Shaping a minibinder against a sulfur carrier protein

The surface this binder covers is a patch of strands and loops on the molybdopterin synthase sulfur carrier subunit from Dictyostelia. Its middle is hydrophobic, its rim carries charged side chains, and a proline-rich stretch near the C-terminus runs along one side. The binder is a helical protein of 92 residues that meets the patch with its second and third helices. All structures here are models, so read every effect on binding as a prediction and not a measurement.

Target sequence: MSTTDTTTDKPNTIEIKCLLFAKVKEMILGEHSKDDSVIVNLPANKCTTHQLISELKLKYPNISNLLDVCMVAVNLEYIDRSNDLEIKKRDEVAIIPPVSGG

Starting binder: SRELRELFDDAERIVVEAARRRGAEEAVRKARYYIRVARRYLEADPEEAVRVLRQGGGALLRVFEDALREYLSGRDPAFARDFLERLRAILD

Computed backbone of the complex, before any changes:
């Protein structure tokens, strides 16, 4: 009986599934982990790509510089990191480290 | 290598077809991500491309097995067997 913390049907956050690749996956989950993603809780009123990166930096400060140079994809499409784009609950986001200065 | 490039070319075609048929399935969408990301590394760092592919593991393999059975059965079984052998060798 562990439902006492969910007295409302509309939480203030949206859970975003974030696929991690290569060095980012290694540093967050470990090289040998069978997992390939993390769930990031974003504010419902600011569920955006910039907020996603900010939350990842807060949770994993040791890879903050790496996250600054990663590419982000939303639903298989790479985005321009300078744009702050809305993420919907069912969107699939990926964090991809650069290739050779990429 | 040329062989690895051919494998990824084949894989891209298969997973795009799988997405046309079963694009709502999470496993198929993840497989597309794995192939696209691995191909991004292929020319500069083929070993990293292979490591990314291995991150997909058995779940990735099952997507290809299912896709090949669904739309290549009866059309090109030799290609399907050859592709799966090449993929399994890498994922092992």
């Amino acid at each position: 009986m562990s439902t006492t913390d969910t007295t409302t049907d509309k939480p203030n956050t949206i859970e975003i599934k974030c696929l991690l690749f290569a060095k980012v996956k290694e540093m967050i989950l470990g090289e040998h982990s069978k997992d390939d993603s993390v769930i990031v809780n974003l504010p419902a009123n600011k569920c955006t790509t910039h907020q996603l990166i900010s939350e990842l930096k807060l949770k994993y400060p040791n890879i903050s510089n790496l996250l600054d140079v990663c590419m982000v994809a939303v639903n298989l499409e790479y985005i321009d990191r300078s744009n702050d784009l809305e993420i919907k609950k069912r969107d699939e986001v990926a964090i991809i480290p650069p290739v050779s200065g990429g | 290598s040329r062989e690895l490039r051919e494998l990824f070319d084949d894989a891209e075609r298969i997973v795009v077809e799988a997405a046309r048929r079963r694009g709502a399935e999470e496993a198929v969408r993840k497989a597309r991500y794995y192939i696209r990301v691995a191909r991004r590394y292929l020319e500069a760092d083929p070993e990293e491309a292979v490591r990314v592919l291995r991150q997909g593991g058995g779940a990735l393999l099952r997507v290809f097995e299912d896709a090949l059975r669904e739309y290549l059965s009866g059309r090109d079984p030799a290609f399907a067997r050859d592709f799966l052998e090449r993929l399994r060798a890498i994922l092992d």

At the outset, binder Y33, Y34, V37 and V52 surround target F21. Binder E26, R29 and K30 form salt bridges with target K17, E92 and D36, respectively. Each step mutates the working design, meaning the best one so far, and is compared with it. Mutations always refer to the binder.

Q: In step 1, what does Y33M+V52I do?

A: It brings a predicted gain, and both mutations enter the working design. On helix 2, M33 keeps the tyrosine's contacts with target L19, F21, A73, L76 and A94 but gives up its hydrogen bonds to the target backbone. On helix 3, I52 meets target F21 as valine did, and binder R36 now reaches target Y78. Flexible methionine may suit this greasy patch, though either mutation could be responsible.

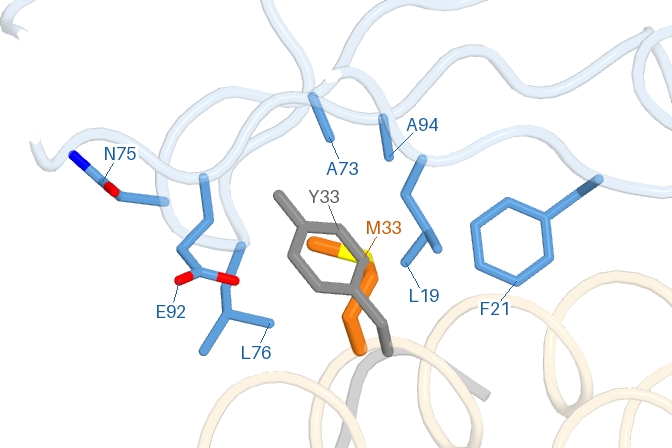
Y33M beside target L19, F21, A73, L76 and A94, with the old side chain gray, the new one orange and target residues blue. Here and below, any dashes link polar atoms that lie close in one sampled model; the text counts only contacts that most of the models share.

Q: How does R32E+Y34W+R36E+Y41F, all on helix 2, fare in step 2?

A: Predicted affinity is much lower, so the set is dropped. The glutamates lose the arginines' contacts with target L76. W34 and F41 keep hydrophobic contacts, but without tyrosine hydroxyls they lose the hydrogen bonds to target D36 and the P97 backbone. The salt bridges to target K17 and E92 also disappear.

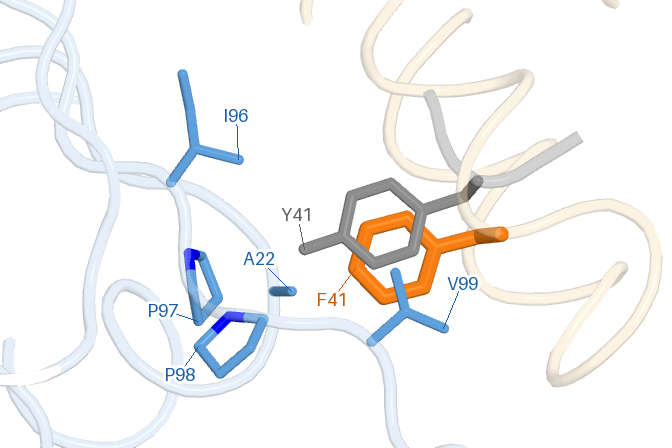
Y41F with target A22, I96, P97, P98 and V99.

Q: What follows from V37I+R40S in step 3?

A: A large predicted loss follows, and neither is kept. I37 still contacts target F21 and I96, but serine is too short to replace the long arginine that lay against target M71 and Y78. Farther along helix 2, binder E26 and K30 lose their salt bridges. The uncovered surface is a plausible cause, although the bulkier I37 may contribute.

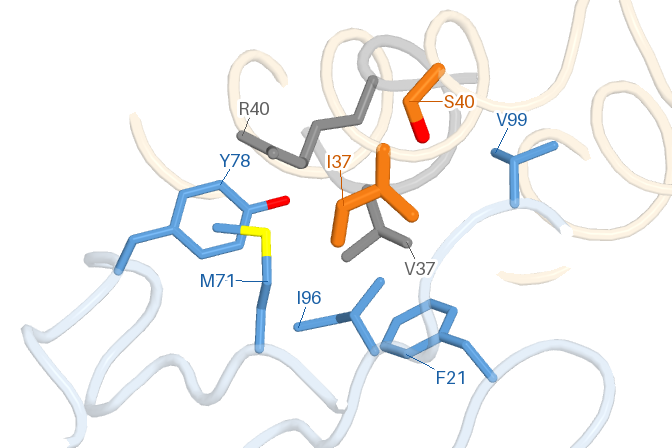
V37I and R40S with target F21, M71, Y78, I96 and V99.

Q: Step 4 makes the single mutation K30R. What happens?

A: It is expected to reduce affinity, so lysine stays. Arginine likewise touches target L19, pairs with D36 and sits near the positive K17. Elsewhere, binder Q55 loses its hydrogen bond to the target L20 backbone, while binder R40 gains contact with target V99. The larger charged group may shift the fit, but its own contacts do not explain the result.

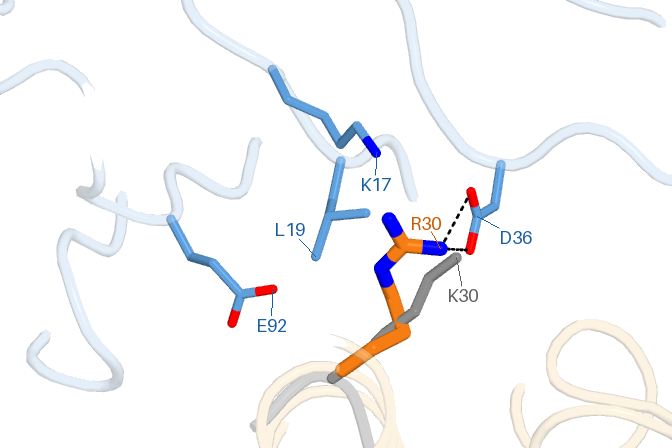
K30R with target K17, L19, D36 and E92.

Q: What about Y34V+R36N+V37I+Q55H in step 5?

A: Predicted affinity falls sharply, and the variant is discarded. Its placement on the target is too uncertain to read new contacts. The replaced Y34, R36 and Q55 had hydrogen bonded to target D36 and the backbones of L76 and L20, while V37 met target F21 and I96. Any of these may matter.

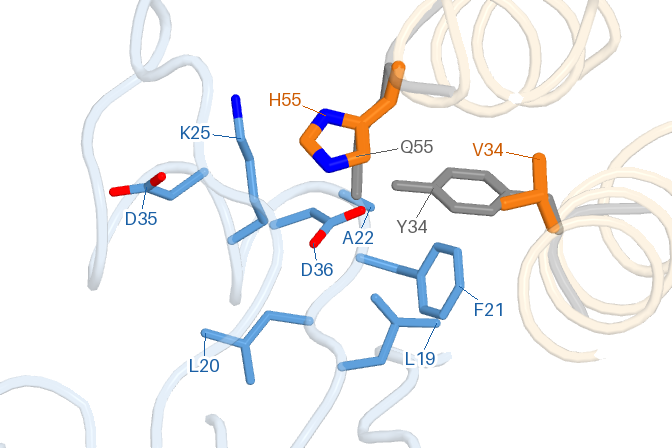
Q55H and Y34V, overlaid on the earlier design's pose, with target L19, L20, F21, A22, K25 and D36.

Q: Where does R32V+M33L+Y34R+D45T lead in step 6?

A: It leads to a predicted loss and is not carried forward. V32 lets go of target L76, and L33 retains target F21 and L76 but misses L19, A73 and A94. R34 forms a salt bridge with target D36, while T45, in a loop, makes no lasting contact. The new charge pair apparently cannot offset thinner hydrophobic coverage.

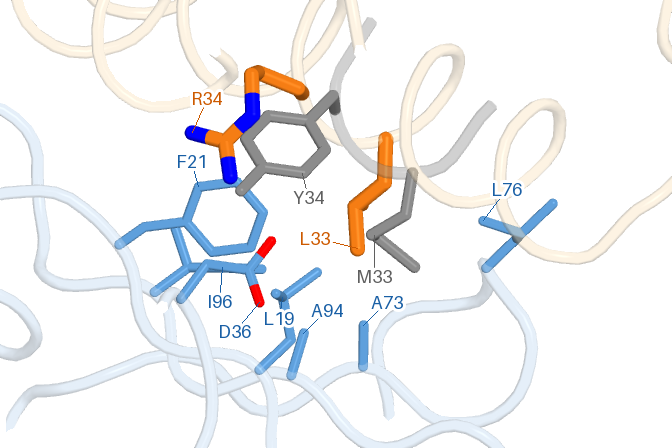
M33L and Y34R with target L19, F21, D36, A73, L76 and A94.

Q: What is the effect of A24K+R36I in step 7?

A: Predicted affinity is about the same, and the working design stands. Loop position 24 stays clear of the target. I36 rests against target L76 and Y78 as arginine did, without the hydrogen bond to the L76 backbone. This suggests that position 36 can do without both that bond and a positive charge.

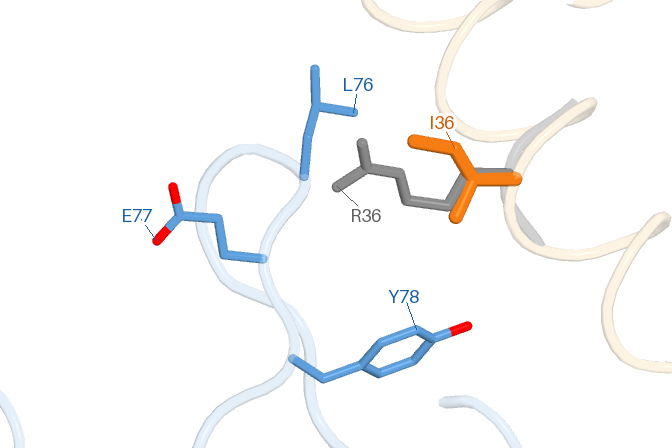
R36I with target L76, E77 and Y78.

Q: Step 8 combines K30R+R32D+R40M+Y41M. What is the result?

A: The combination is expected to reduce affinity greatly and is set aside. R30 keeps the salt bridge to target D36 but leaves L19, and D32 only grazes target L76. M40 covers target M71, Y78 and V99, whereas M41 loses the hydrogen bond to the P97 backbone and makes only faint contacts. K30R was unfavorable alone, and the other changes may add to its cost.

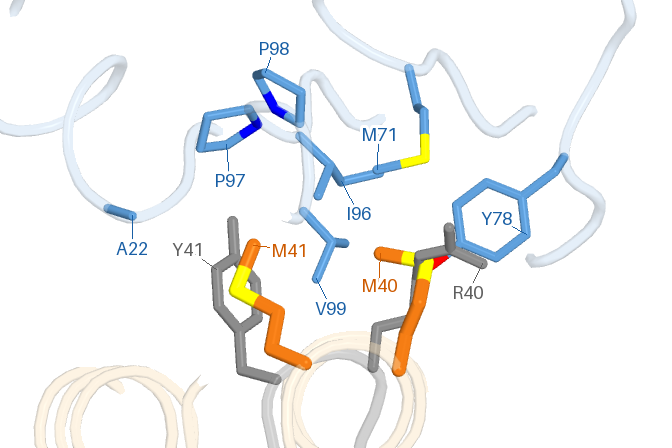
Y41M and R40M with target M71, Y78, I96, P97 and V99.

Q: How does K30H+R32M+M33V+Q55Y compare in step 9?

A: Predicted affinity is far lower, with no reliable model of the complex, and nothing is kept. Histidine is a doubtful substitute for the lysine paired with target D36, and valine lacks methionine's reach across target L19, F21 and A94. These are inferences from the old contacts, and the changes at 32 and 55 could matter too.

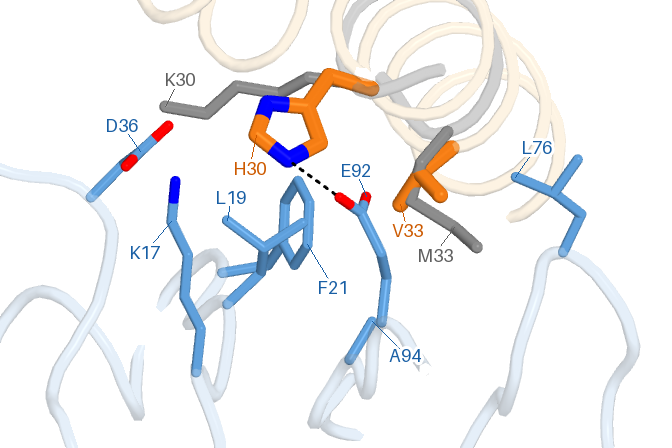
M33V and K30H with target K17, L19, F21, D36, L76 and A94.

Q: What does R36L do by itself in step 10?

A: Predicted affinity is higher, and L36 joins the working design. Leucine keeps the contacts with target L76 and Y78. The hydrogen bond to the L76 backbone goes, but the binder's own backbone now bonds to target Y78, and binder M33 reaches target E92. Since isoleucine brought no predicted gain in step 7, leucine's shape probably counts along with its hydrophobicity.

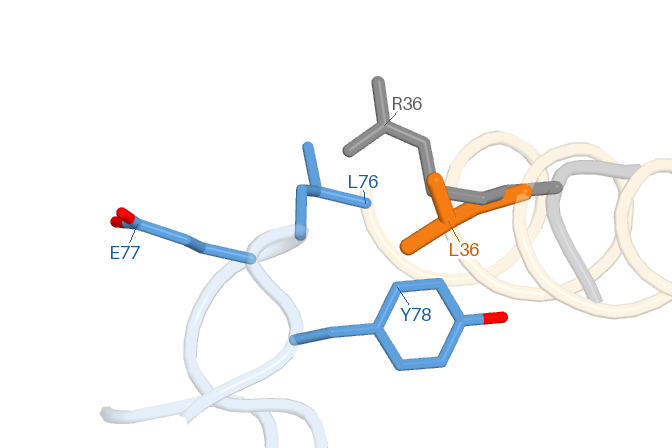
R36L with target L76, E77 and Y78.

Q: What comes of K30F+L36I in step 11?

A: The pair gives a large predicted loss and is dropped. F30 lies against target K17 and E92, abandoning L19 and the salt bridge with D36. I36 only brushes target L76 and leaves Y78, and binder M33 loses target L19 and E92. Both mutations remove contacts, so both may share the cost.

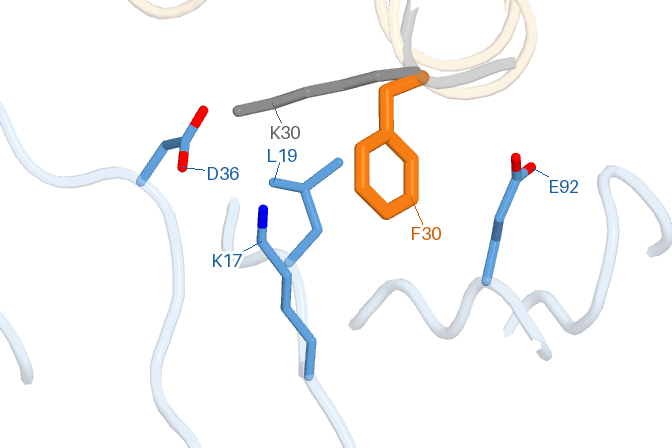
K30F with target K17, L19, D36 and E92.

Q: And E26D+K30N+R32M+Y41I in step 12?

A: Predicted affinity drops steeply, so the working design is unchanged. The model cannot place this variant dependably. By chemistry alone, neutral N30 cannot form a salt bridge with target D36, and I41 has no hydroxyl for the target P97 backbone. Binder E26 had only skimmed target K17, while R32 had rested on target L76.

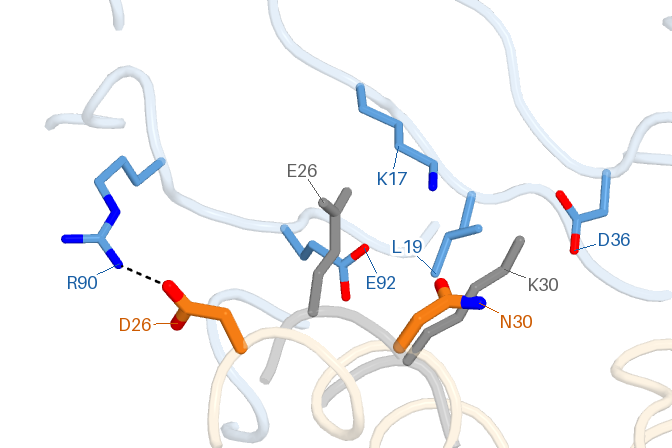
K30N and E26D with target K17, L19, D36, R90 and E92.

Q: What does L91V do in step 13?

A: It leaves predicted affinity essentially unchanged and is not adopted. Position 91 is on helix 4, where neither side chain engages the target, so shortening it has no direct bearing on the interface.

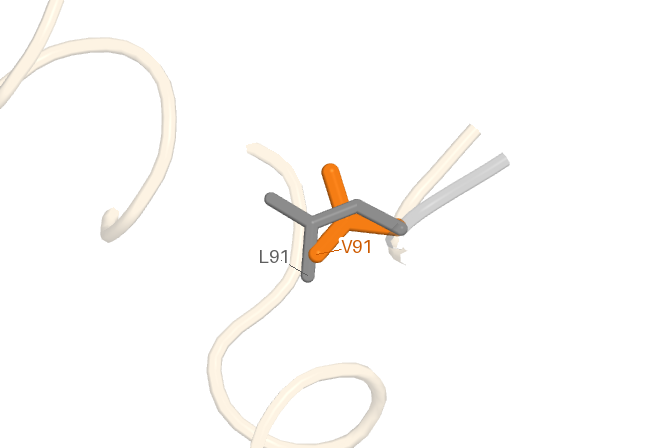
L91V, with no target residue near enough to draw.

Q: Step 14 reverses a charge with E70R. What is the outcome?

A: There is no appreciable predicted change, and glutamate stays. Although position 70 is on helix 3, neither residue makes a lasting target contact, which probably explains why its charge matters so little.

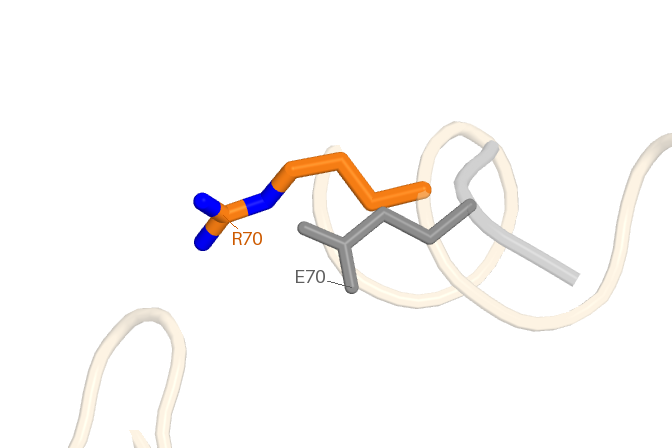
E70R, with no target residue close enough to show.

Q: How does L7F+E25T+E48M+G57R perform in step 15?

A: It is expected to enhance affinity, and all four mutations enter the working design. Positions 7 on helix 1, 25 in a loop and 57 on helix 3 have no persistent target contact before or after. M48, also on helix 3, grazes target A22 as glutamate did. The contacts do not explain the gain. Replacing a helical glycine could steady the fold, but no mutation is tested alone.

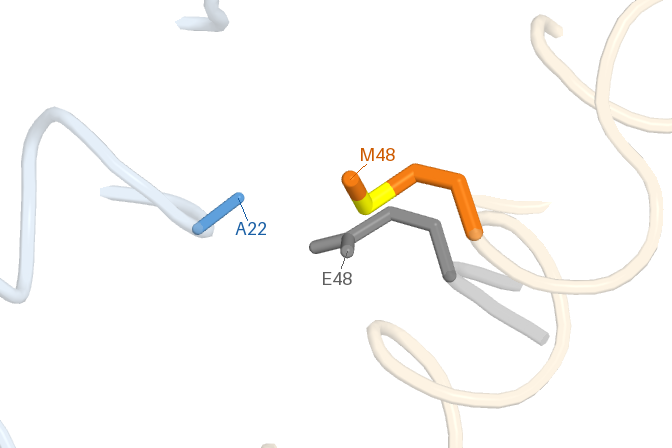
E48M with target A22.

Q: What happens with Y34M+Y41E+R54E+Q55R in step 16?

A: A large predicted loss results, the binding geometry is uncertain, and the set is rejected. Both tyrosines had combined hydrophobic contact with a hydrogen bond. Q55 had bonded to the backbones of target L20 and A22 while touching F21 and K25, whereas R54 was off the interface. New charges near hydrophobic target I96 and V99, or positive K25, may be unwelcome.

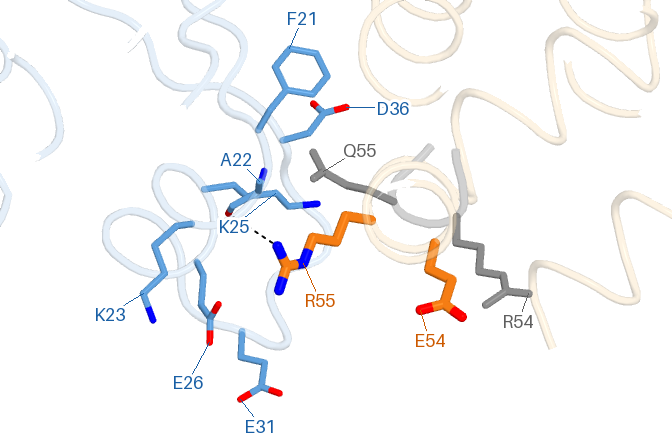
Q55R and R54E with target F21, A22, K23, K25, E26, E31 and D36.

Q: What does R32V+L36M+D45S+Q55L yield in step 17?

A: Predicted affinity is much lower, and none of it is retained. With no trustworthy arrangement of the complex, only the old contacts offer clues. Leucine cannot replace the side-chain hydrogen bonds of Q55, and the changes at 32 and 36 alter residues that met target L76. Binder D45 had no regular contact to lose.

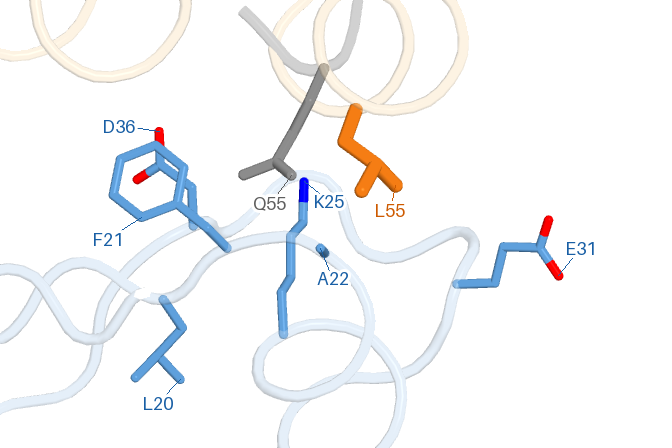
Q55L with target L20, F21, A22, K25, E31 and D36.

Q: What is the effect of R29L+R32T+Y34N+Q55L in step 18?

A: It is expected to reduce affinity substantially and is dropped, again without a dependable placement. L29 cannot keep the salt bridge to target E92, N34 lacks the ring that met target F21, and L55 has no amide for the target backbone. T32 is also shorter than the arginine that reached target L76. Their separate effects remain unknown.

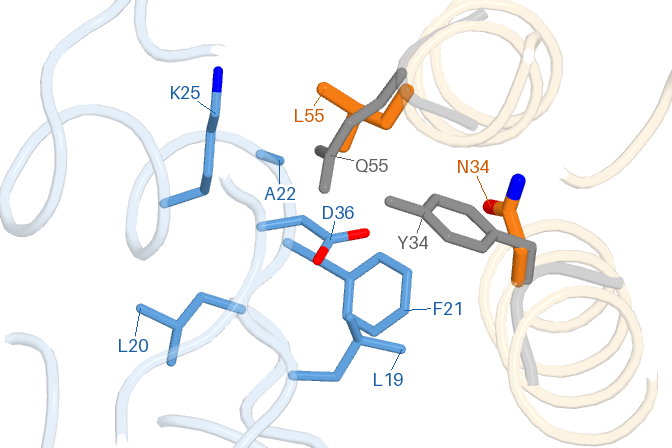
Q55L and Y34N, superimposed on the earlier design's pose, with target L19, L20, F21, A22, K25 and D36.

The best design overall comes from step 15 and carries L7F+E25T+Y33M+R36L+E48M+V52I+G57R. Its predicted affinity is much higher than that of the starting binder, and its interface is modeled with confidence.

Final binder: SRELREFFDDAERIVVEAARRRGATEAVRKARMYILVARRYLEADPEMAVRILRQGRGALLRVFEDALREYLSGRDPAFARDFLERLRAILD

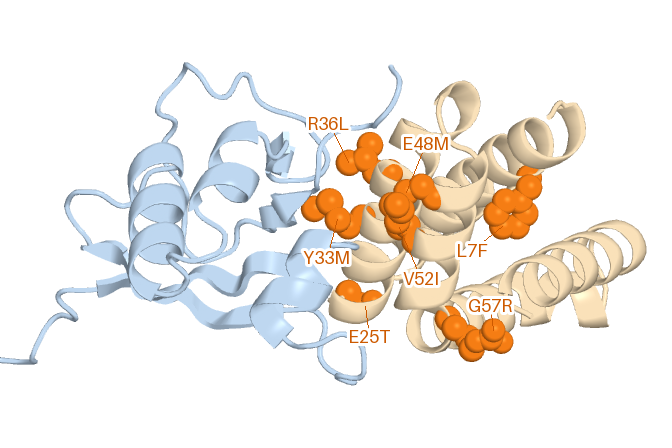
The whole final complex, with the target pale blue, the binder pale orange and side chains that differ from the start as orange spheres.

For this target, the predictions favor hydrophobic cover of the central patch: methionine at binder position 33 across target L19, F21, L76 and A94, valine at 37 against F21 and I96, and isoleucine at 52 against F21. Leucine at 36, on target L76 and Y78, is the one predicted gain traced to a single mutation. Long side chains at 32 and 40, both arginine here, extend the cover to target L76, M71 and Y78.

Around that center, the models favor specific polar partners. Binder Y34 and Y41 each pair ring contact with a hydrogen bond, to target D36 and the P97 backbone, respectively. Binder Q55 bonds to the backbones of target L20 and A22. Binder E26, R29 and K30 complement target K17, E92 and D36, with lysine preferred over arginine at 30.

The predictions argue against short or acidic replacements along the hydrophobic face, and against giving up K30, the two tyrosines or Q55. Most of these warnings come from combined mutations, so they apply more firmly to the sets tested than to any one position.